Q: Which surface does this nanobody cover on its target, a DUF1905 domain-containing protein from Bacteroidota?

Target: MISFTTTLLQFAEQGEKTGWTYIEIPADMAEKLKPGNKKSFRVKGKLDNFSIKSVAIMPMGGGRFILAVNAGMRKGIGKRKGAMVKVQLQEDKTEKPFDGDLLACLDDDQEAKAGWDKLTKGHQRYFSTWIESAKTEATKTKRLTMSMKALVKGWGYSEMIRAAKAEKDGL

Starting nanobody: QLQLVESGGGLVQAGGSLRLSCTASGSSLLMGWFRQGPGKEREFVAVIMNADGSTYYVDSVKGRFTISRDNAKNTLYLQMNSLKSEDTAVYYCAAAVYESGILRNYWGKGTRVTVSS

In silico complex, binder last:
């Protein structure tokens, strides 16, 4: 978690109020936030008292980054360019979309959806990651089918894998 | 004295596509597209960072517009797909250069995009 105060800046022409508002993250703060990183990544935290999550910050060069302050954030903090804002950030590693084919299958199967909804997001992630890692469409379809059957039974990923191994071994 | 020249605007039917170009006379920290619709203030559309090619879009164009850049040519592109009547605007290329602790902004003259129903 990093904390600092900075000025809202704006990339706009001729005094326009709807330009692109951003904040600059100094190089020393960006290094604390994710050491040695020079690529865009996602953050979570607060601007003043307004919570943000899954927000990309983008490199400016020289170790500095920018965070776009969109309309929702501006409304939430009630500030415009030139105002000081307190920034509290940490890397957001927990925000990845689930596999689209998996979500589509869940929309079509109420029993599997019920099993899915009982899992923590982390346990849901195990299924999604396994499906996404398939290198062929045939393998992805097989993994989708196995996952849906497991979810109907109220199983997690580990139970599904153990059961599949037991079936292969004739147990 | 960075100069920016847009091209590629025109008349297109709803659901159609256009590709905008912007040629810059030099390099910059970032380049982007803004637009001004009839009776509206100029609004942000998309930006691309020189350092790593990372991009950011306004929500209303996500999934439909793609910003890209050819660094060898100092040329910025905006691929606009699935165009809607609300995308009708003058589109402006913009760039920022960080000079002596100040971020200086440069703008093109704009290119008109009209989306008909």
């Amino acid at each position: 978690m990093i904390s600092f105060t900075t000025t809202l800046l704006q990339f706009a022409e001729q005094g326009e109020k709807t330009g692109w508002t951003y904040i600059e993250i100094p190089a020393d703060m960006a290094e604390k936030l994710k050491p040695g990183n020079k690529k865009s990544f996602r953050v979570k935290g607060k601007l003043d008292n307004f919570s943000i999550k899954s927000v990309a910050i983008m490199p400016m060069g020289g170790g500095r980054f920018i965070l776009a302050v969109n309309a929702g954030m501006r409304k939430g903090i009630g500030k415009r360019k030139g105002a000081m804002v307190k920034v509290q950030l940490q890397e957001d590693k927990t925000e990845k979309p689930f596999d689209g084919d998996l979500l589509a299958c869940l929309d079509d199967d109420q029993e599997a959806k019920a099993g899915w909804d009982k899992l923590t997001k982390g346990h849901q992630r195990y299924f999604s990651t396994w499906i996404e890692s398939a290198k062929t469409e045939a393998t992805k379809t097989k993994r989708l089918t196995m996952s849906m059957k497991a979810l109907v039974k109220g199983w997690g990923y580990s139970e599904m894998i153990r059961a599949a191994k037991a079936e292969k071994d004739g147990l | 004295q960075l100069q920016l020249v847009e091209s590629g605007g025109g008349l297109v039917q709803a659901g159609g596509s256009l590709r905008l170009s912007c040629t810059a006379s030099g390099s910059s920290l970032l380049m982007g597209w803004f637009r001004q619709g009839p009776g509206k203030e100029r609004e942000f559309v998309a930006v691309i960072m020189n350092a790593d090619g990372s991009t950011y879009y306004v929500d209303s164009v996500k999934g439909r517009f793609t910003i890209s850049r050819d660094n060898a040519k100092n040329t910025l592109y905006l691929q606009m797909n699935s165009l809607k009547s609300e995308d009708t605007a003058v589109y402006y290329c913009a760039a920022a250069v960080y000079e002596s602790g100040i971020l200086r902004n440069y703008w093109g003259k704009g290119t008109r995009v009209t989306v008909s129903s």

A: It covers aromatic and aliphatic side chains on the target's strands, notably F11, W20, M58, M60 and I66, plus nearby loops. Numbering is sequential along each chain, not an antibody scheme. Every structure and effect on binding here is computed rather than measured.

Q: The binder's S54 rests against target M58. What does S54K do?

A: Computed binding goes down sharply. The mutant has no reliable pose, perhaps because a long, charged lysine fits poorly beside that methionine.

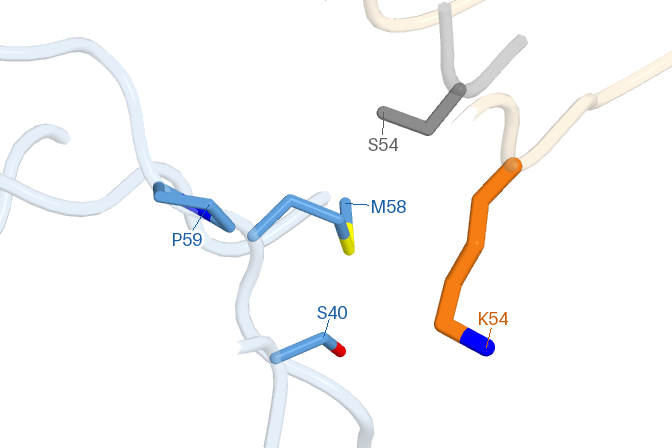
S54K near target S40, M58 and P59, with the old side chain gray, the new one orange and target residues blue. Only one of the repeated predictions is pictured each time, with dashes for its possible hydrogen bonds; some don't hold up in repeat predictions, and the text doesn't count them.

Q: M49 touches target M58, M60 and I66, while Y56 touches target W20, M58 and A68. What about M49W with Y56D?

A: The pair is expected to reduce affinity greatly, and no dependable pose emerges. Tryptophan may crowd the hydrophobic patch and aspartate may bury a charge there, but their effects cannot be separated.

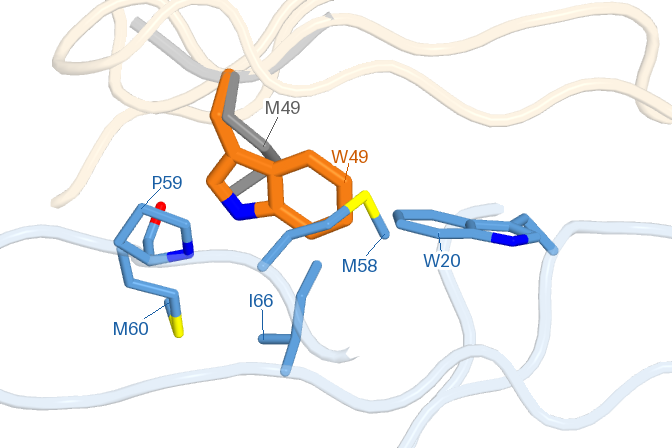
M49W overlaid on the earlier pose, with target W20, M58, P59, M60 and I66.

Q: L30 contacts target F11, and V47 contacts target W20. How does L30Y with V47L fare?

A: It is predicted to be neutral, so the starting design remains the incumbent. Y30 adds target W20 and L47 adds target M58, while target F11 trades binder A96 for W107. Extra contacts need not improve the fit.

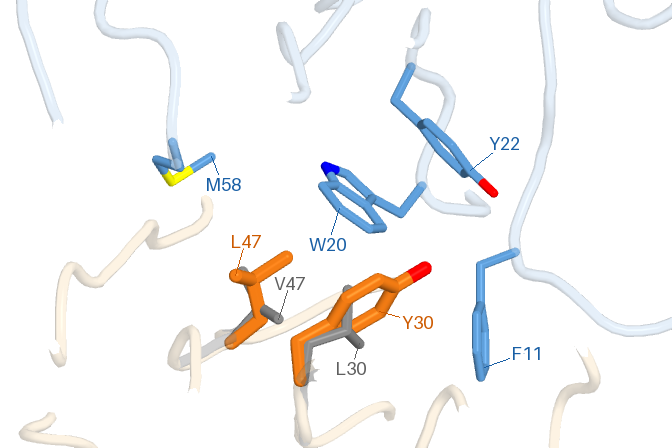
L30Y and V47L with target F11, W20, Y22 and M58.

Q: D52 hydrogen-bonds to the backbone of target S40 and leans on target P59. And D52K?

A: It underperforms badly in silico, with no trustworthy pose. Lysine probably forfeits that hydrogen bond and brings positive charge near target K38 and K39.

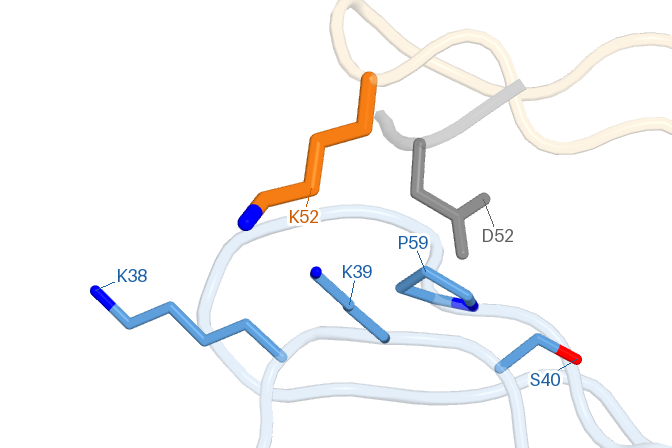
D52K with target K38, K39, S40 and P59.

Q: L29 lies against target M60, and N50 has no lasting target contact. What follows from L29A with N50W?

A: Computed binding goes up, and this mutant becomes the incumbent. A29 only grazes target M60, and W50 still lacks a steady partner. Elsewhere, binder L30 reaches target M60, R42 forms a salt bridge with target E13, and Y98 hydrogen-bonds to target E24, though W107 loses its hydrogen bond to target E13. The benefit may be indirect, and neither replacement can claim it alone.

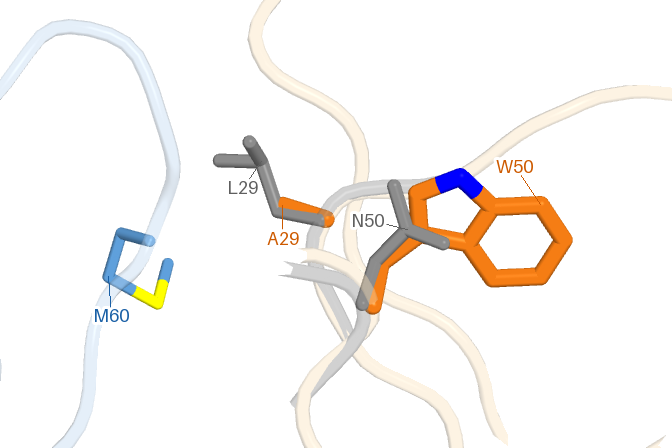
L29A and N50W with target M60.

Q: D52 now touches target K39 as well as P59 and the S40 backbone, and S54 still meets target M58. What about D52Y with S54G?

A: Together they are predicted to be strongly deleterious. The pose shifts: Y52 keeps only target P59, G54 scarcely reaches target M58, and binder R42, A51 and W107 each lose an interaction. Losing the aspartate's hydrogen bond plausibly contributes.

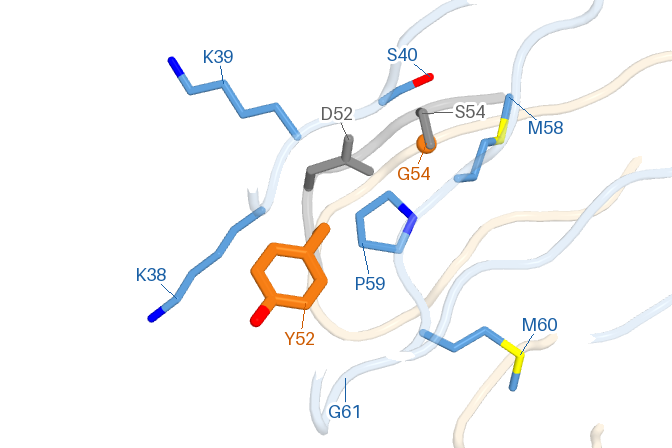
D52Y and S54G with target K39, S40, M58 and P59.

Q: Y98 hydrogen-bonds to target E24 and lies against target M60 and R64. What does Y98R do?

A: It is expected to enhance affinity and is carried forward. R98 forms a salt bridge with target E24, which apparently outweighs sitting near the like charge of target R64.

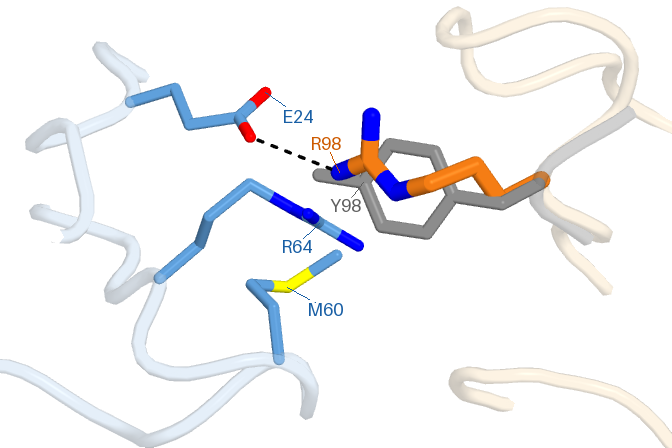
Y98R with target E24, M60 and R64.

Q: With L30 on target F11 and R98 paired with target E24, how does L30V plus R98K compare?

A: Computed binding drops steeply. V30 has no steady contact, and K98 lies against target R64 without the salt bridge. Binder R42 and L103 also lose packing on target E16 and Y22, respectively. Both new side chains may simply be too short.

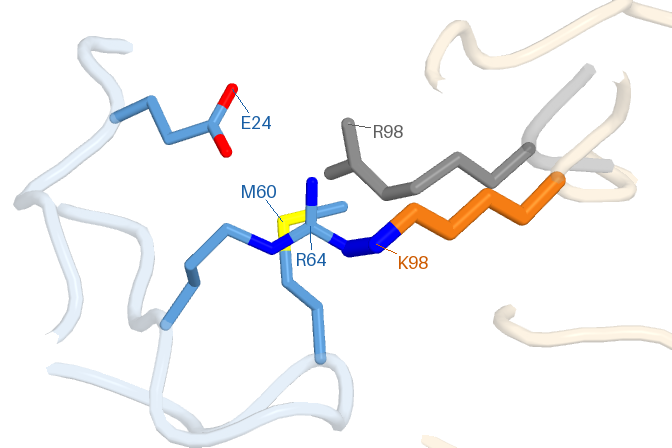
R98K with target E24, M60 and R64.

Q: A96 sits against target F11. What happens with A96Y?

A: The mutant underperforms the incumbent by a wide margin in silico. Y96 still touches target F11, and binder R42 loses packing on target E16. The contacts hardly explain so large a drop, though crowding is possible.

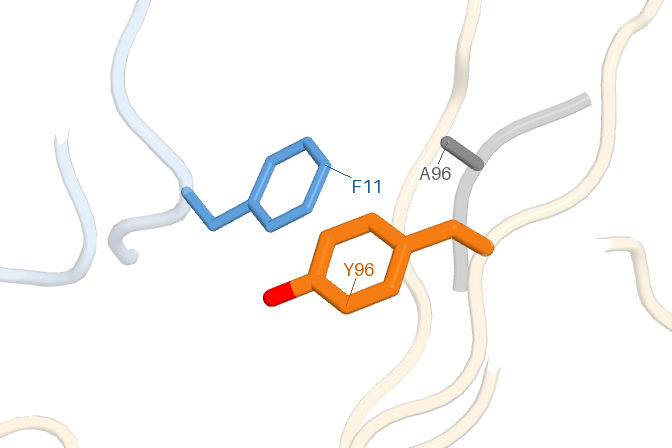
A96Y with target F11.

Q: Returning to R98 and its salt bridge with target E24, what about R98G?

A: A large loss of affinity is expected, and the pose becomes uncertain. Glycine offers no partner for the glutamate and may also loosen the binder's loop.

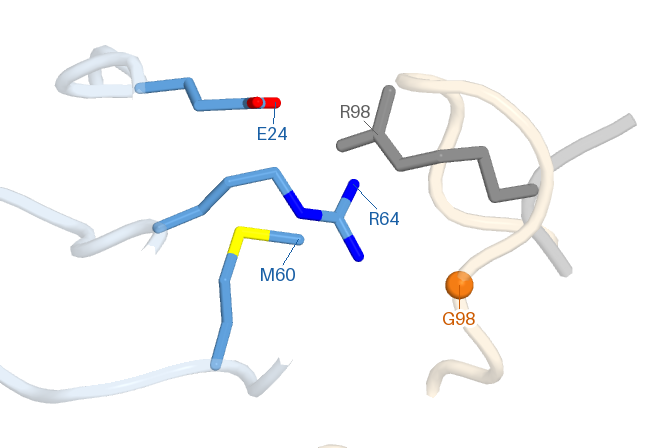
R98G with target E24, M60 and R64.

Q: And R98W, at that same contact with target E24?

A: It is predicted to be deleterious. W98 meets target M60 and R64 and hydrogen-bonds to the M60 backbone, while binder L103 leaves target Y22. The new packing seems not to repay the lost salt bridge.

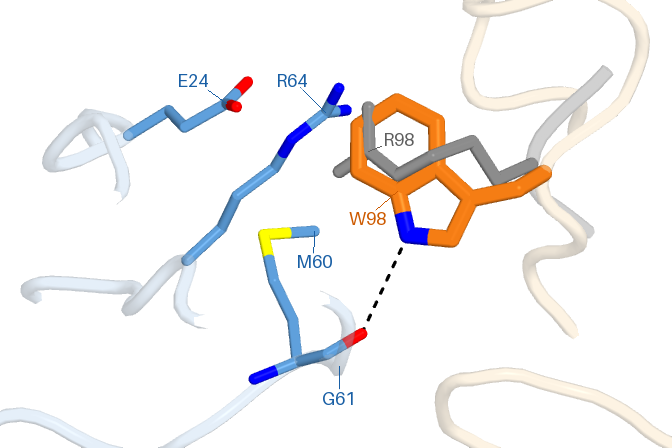
R98W with target E24, M60, G61 and R64.

Q: N105 touches target F11 and hydrogen-bonds to the backbone of target A12. How does N105F do?

A: Computed binding goes down. F105 keeps the contact with target F11, but its ring cannot supply the hydrogen bond, which is the likely cost.

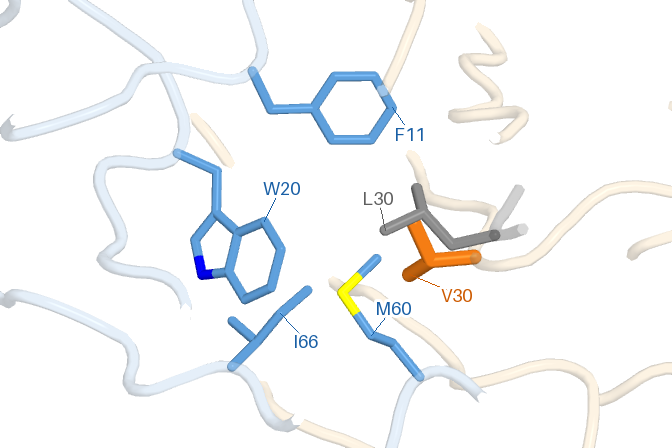
N105F with target Q10, F11, A12 and Y22.

Q: L30 touches target F11, and S54 touches target M58. What about L30V with S54D?

A: That pair is predicted to be highly deleterious, with no credible pose. Valine may fall short of target F11, and aspartate puts charge beside a methionine; either could be responsible.

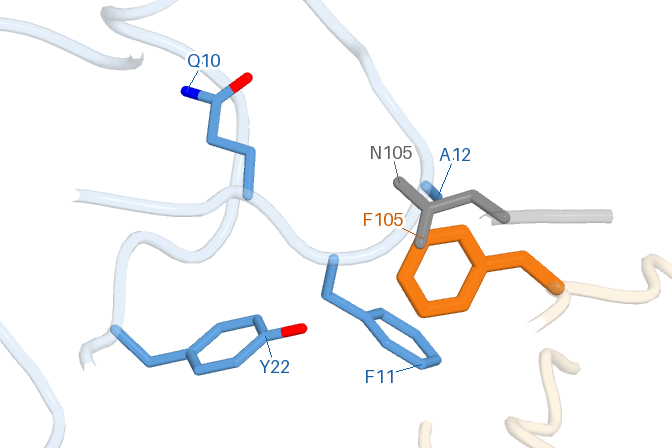
L30V with target F11, W20, M60 and I66.

Q: V47 rests on target W20, and L103 on target Y22 and M60. What comes of V47I with L103Y?

A: The mutant underperforms in silico. I47 keeps target W20, while Y103 keeps target M60 but exchanges target Y22 for a hydrogen bond to target E24. Binder A29 also gains target M60. Y103 might compete with R98 for the glutamate, but neither replacement is isolated.

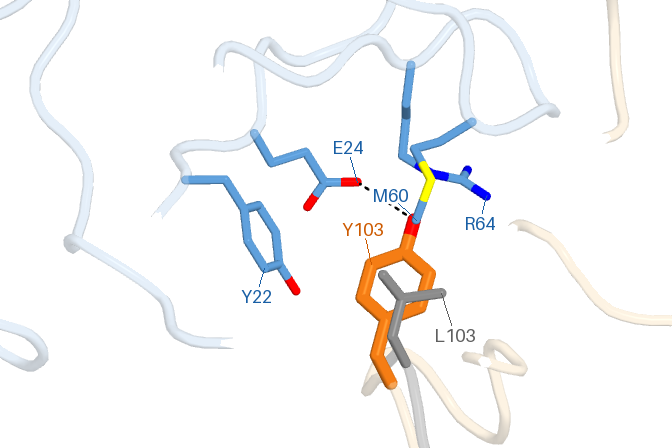
L103Y with target Y22, E24, M60 and R64.

Q: L30 still contacts target F11. What does L30F do?

A: It is predicted to be beneficial and joins the incumbent. F30 spans target F11, W20 and I66. Binder F44 gains a backbone hydrogen bond with target T18, while E41 and R42 of the binder lose some packing. The ring probably fills a hydrophobic hollow; the earlier tyrosine may have been offset by its hydroxyl or by V47L.

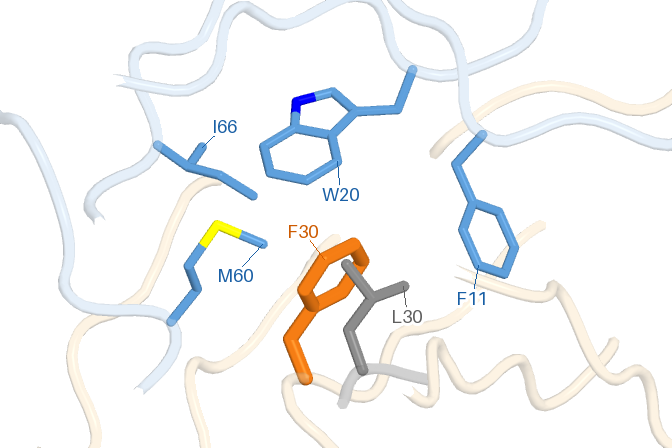
L30F with target F11, W20, M60 and I66.

Q: Which design comes out best overall?

A: The one carrying L29A, L30F, N50W and Y98R. Its computed binding is far above that of the starting nanobody, and its interface is confidently predicted.

Final nanobody: QLQLVESGGGLVQAGGSLRLSCTASGSSAFMGWFRQGPGKEREFVAVIMWADGSTYYVDSVKGRFTISRDNAKNTLYLQMNSLKSEDTAVYYCAAAVRESGILRNYWGKGTRVTVSS

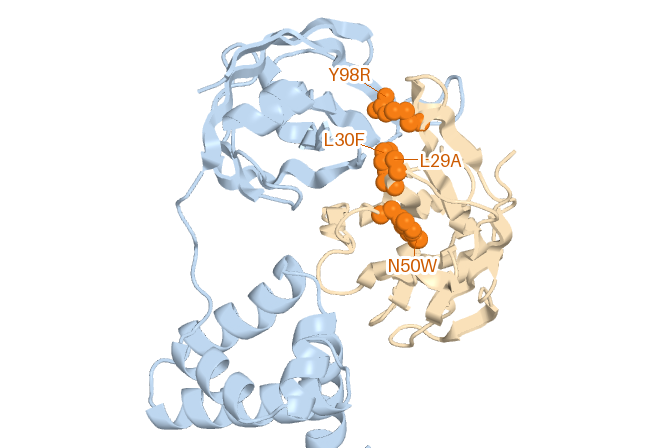
The final complex, with the target pale blue, the binder pale orange and the replaced side chains as orange spheres.

Q: What does this target want from a binder?

A: The predictions favor a hydrophobic core with polar anchors around it. Binder F30, F34, F44, V47 and W107 cover target F11 and W20, while binder M49 and Y56 cover the patch around target M58. Among the anchors, they favor arginine at 98 for target E24, aspartate at 52 for the target S40 backbone, and asparagine at 105. Binder R42 pairs with target E13 and E16.

They also favor keeping binder S54 and A96 small. The changes to avoid are lysine at 52 or 54, a bulky ring at 96 or 105, and loss of the arginine at 98. Valine at 30 looks unfavorable too, although it appears only alongside other replacements.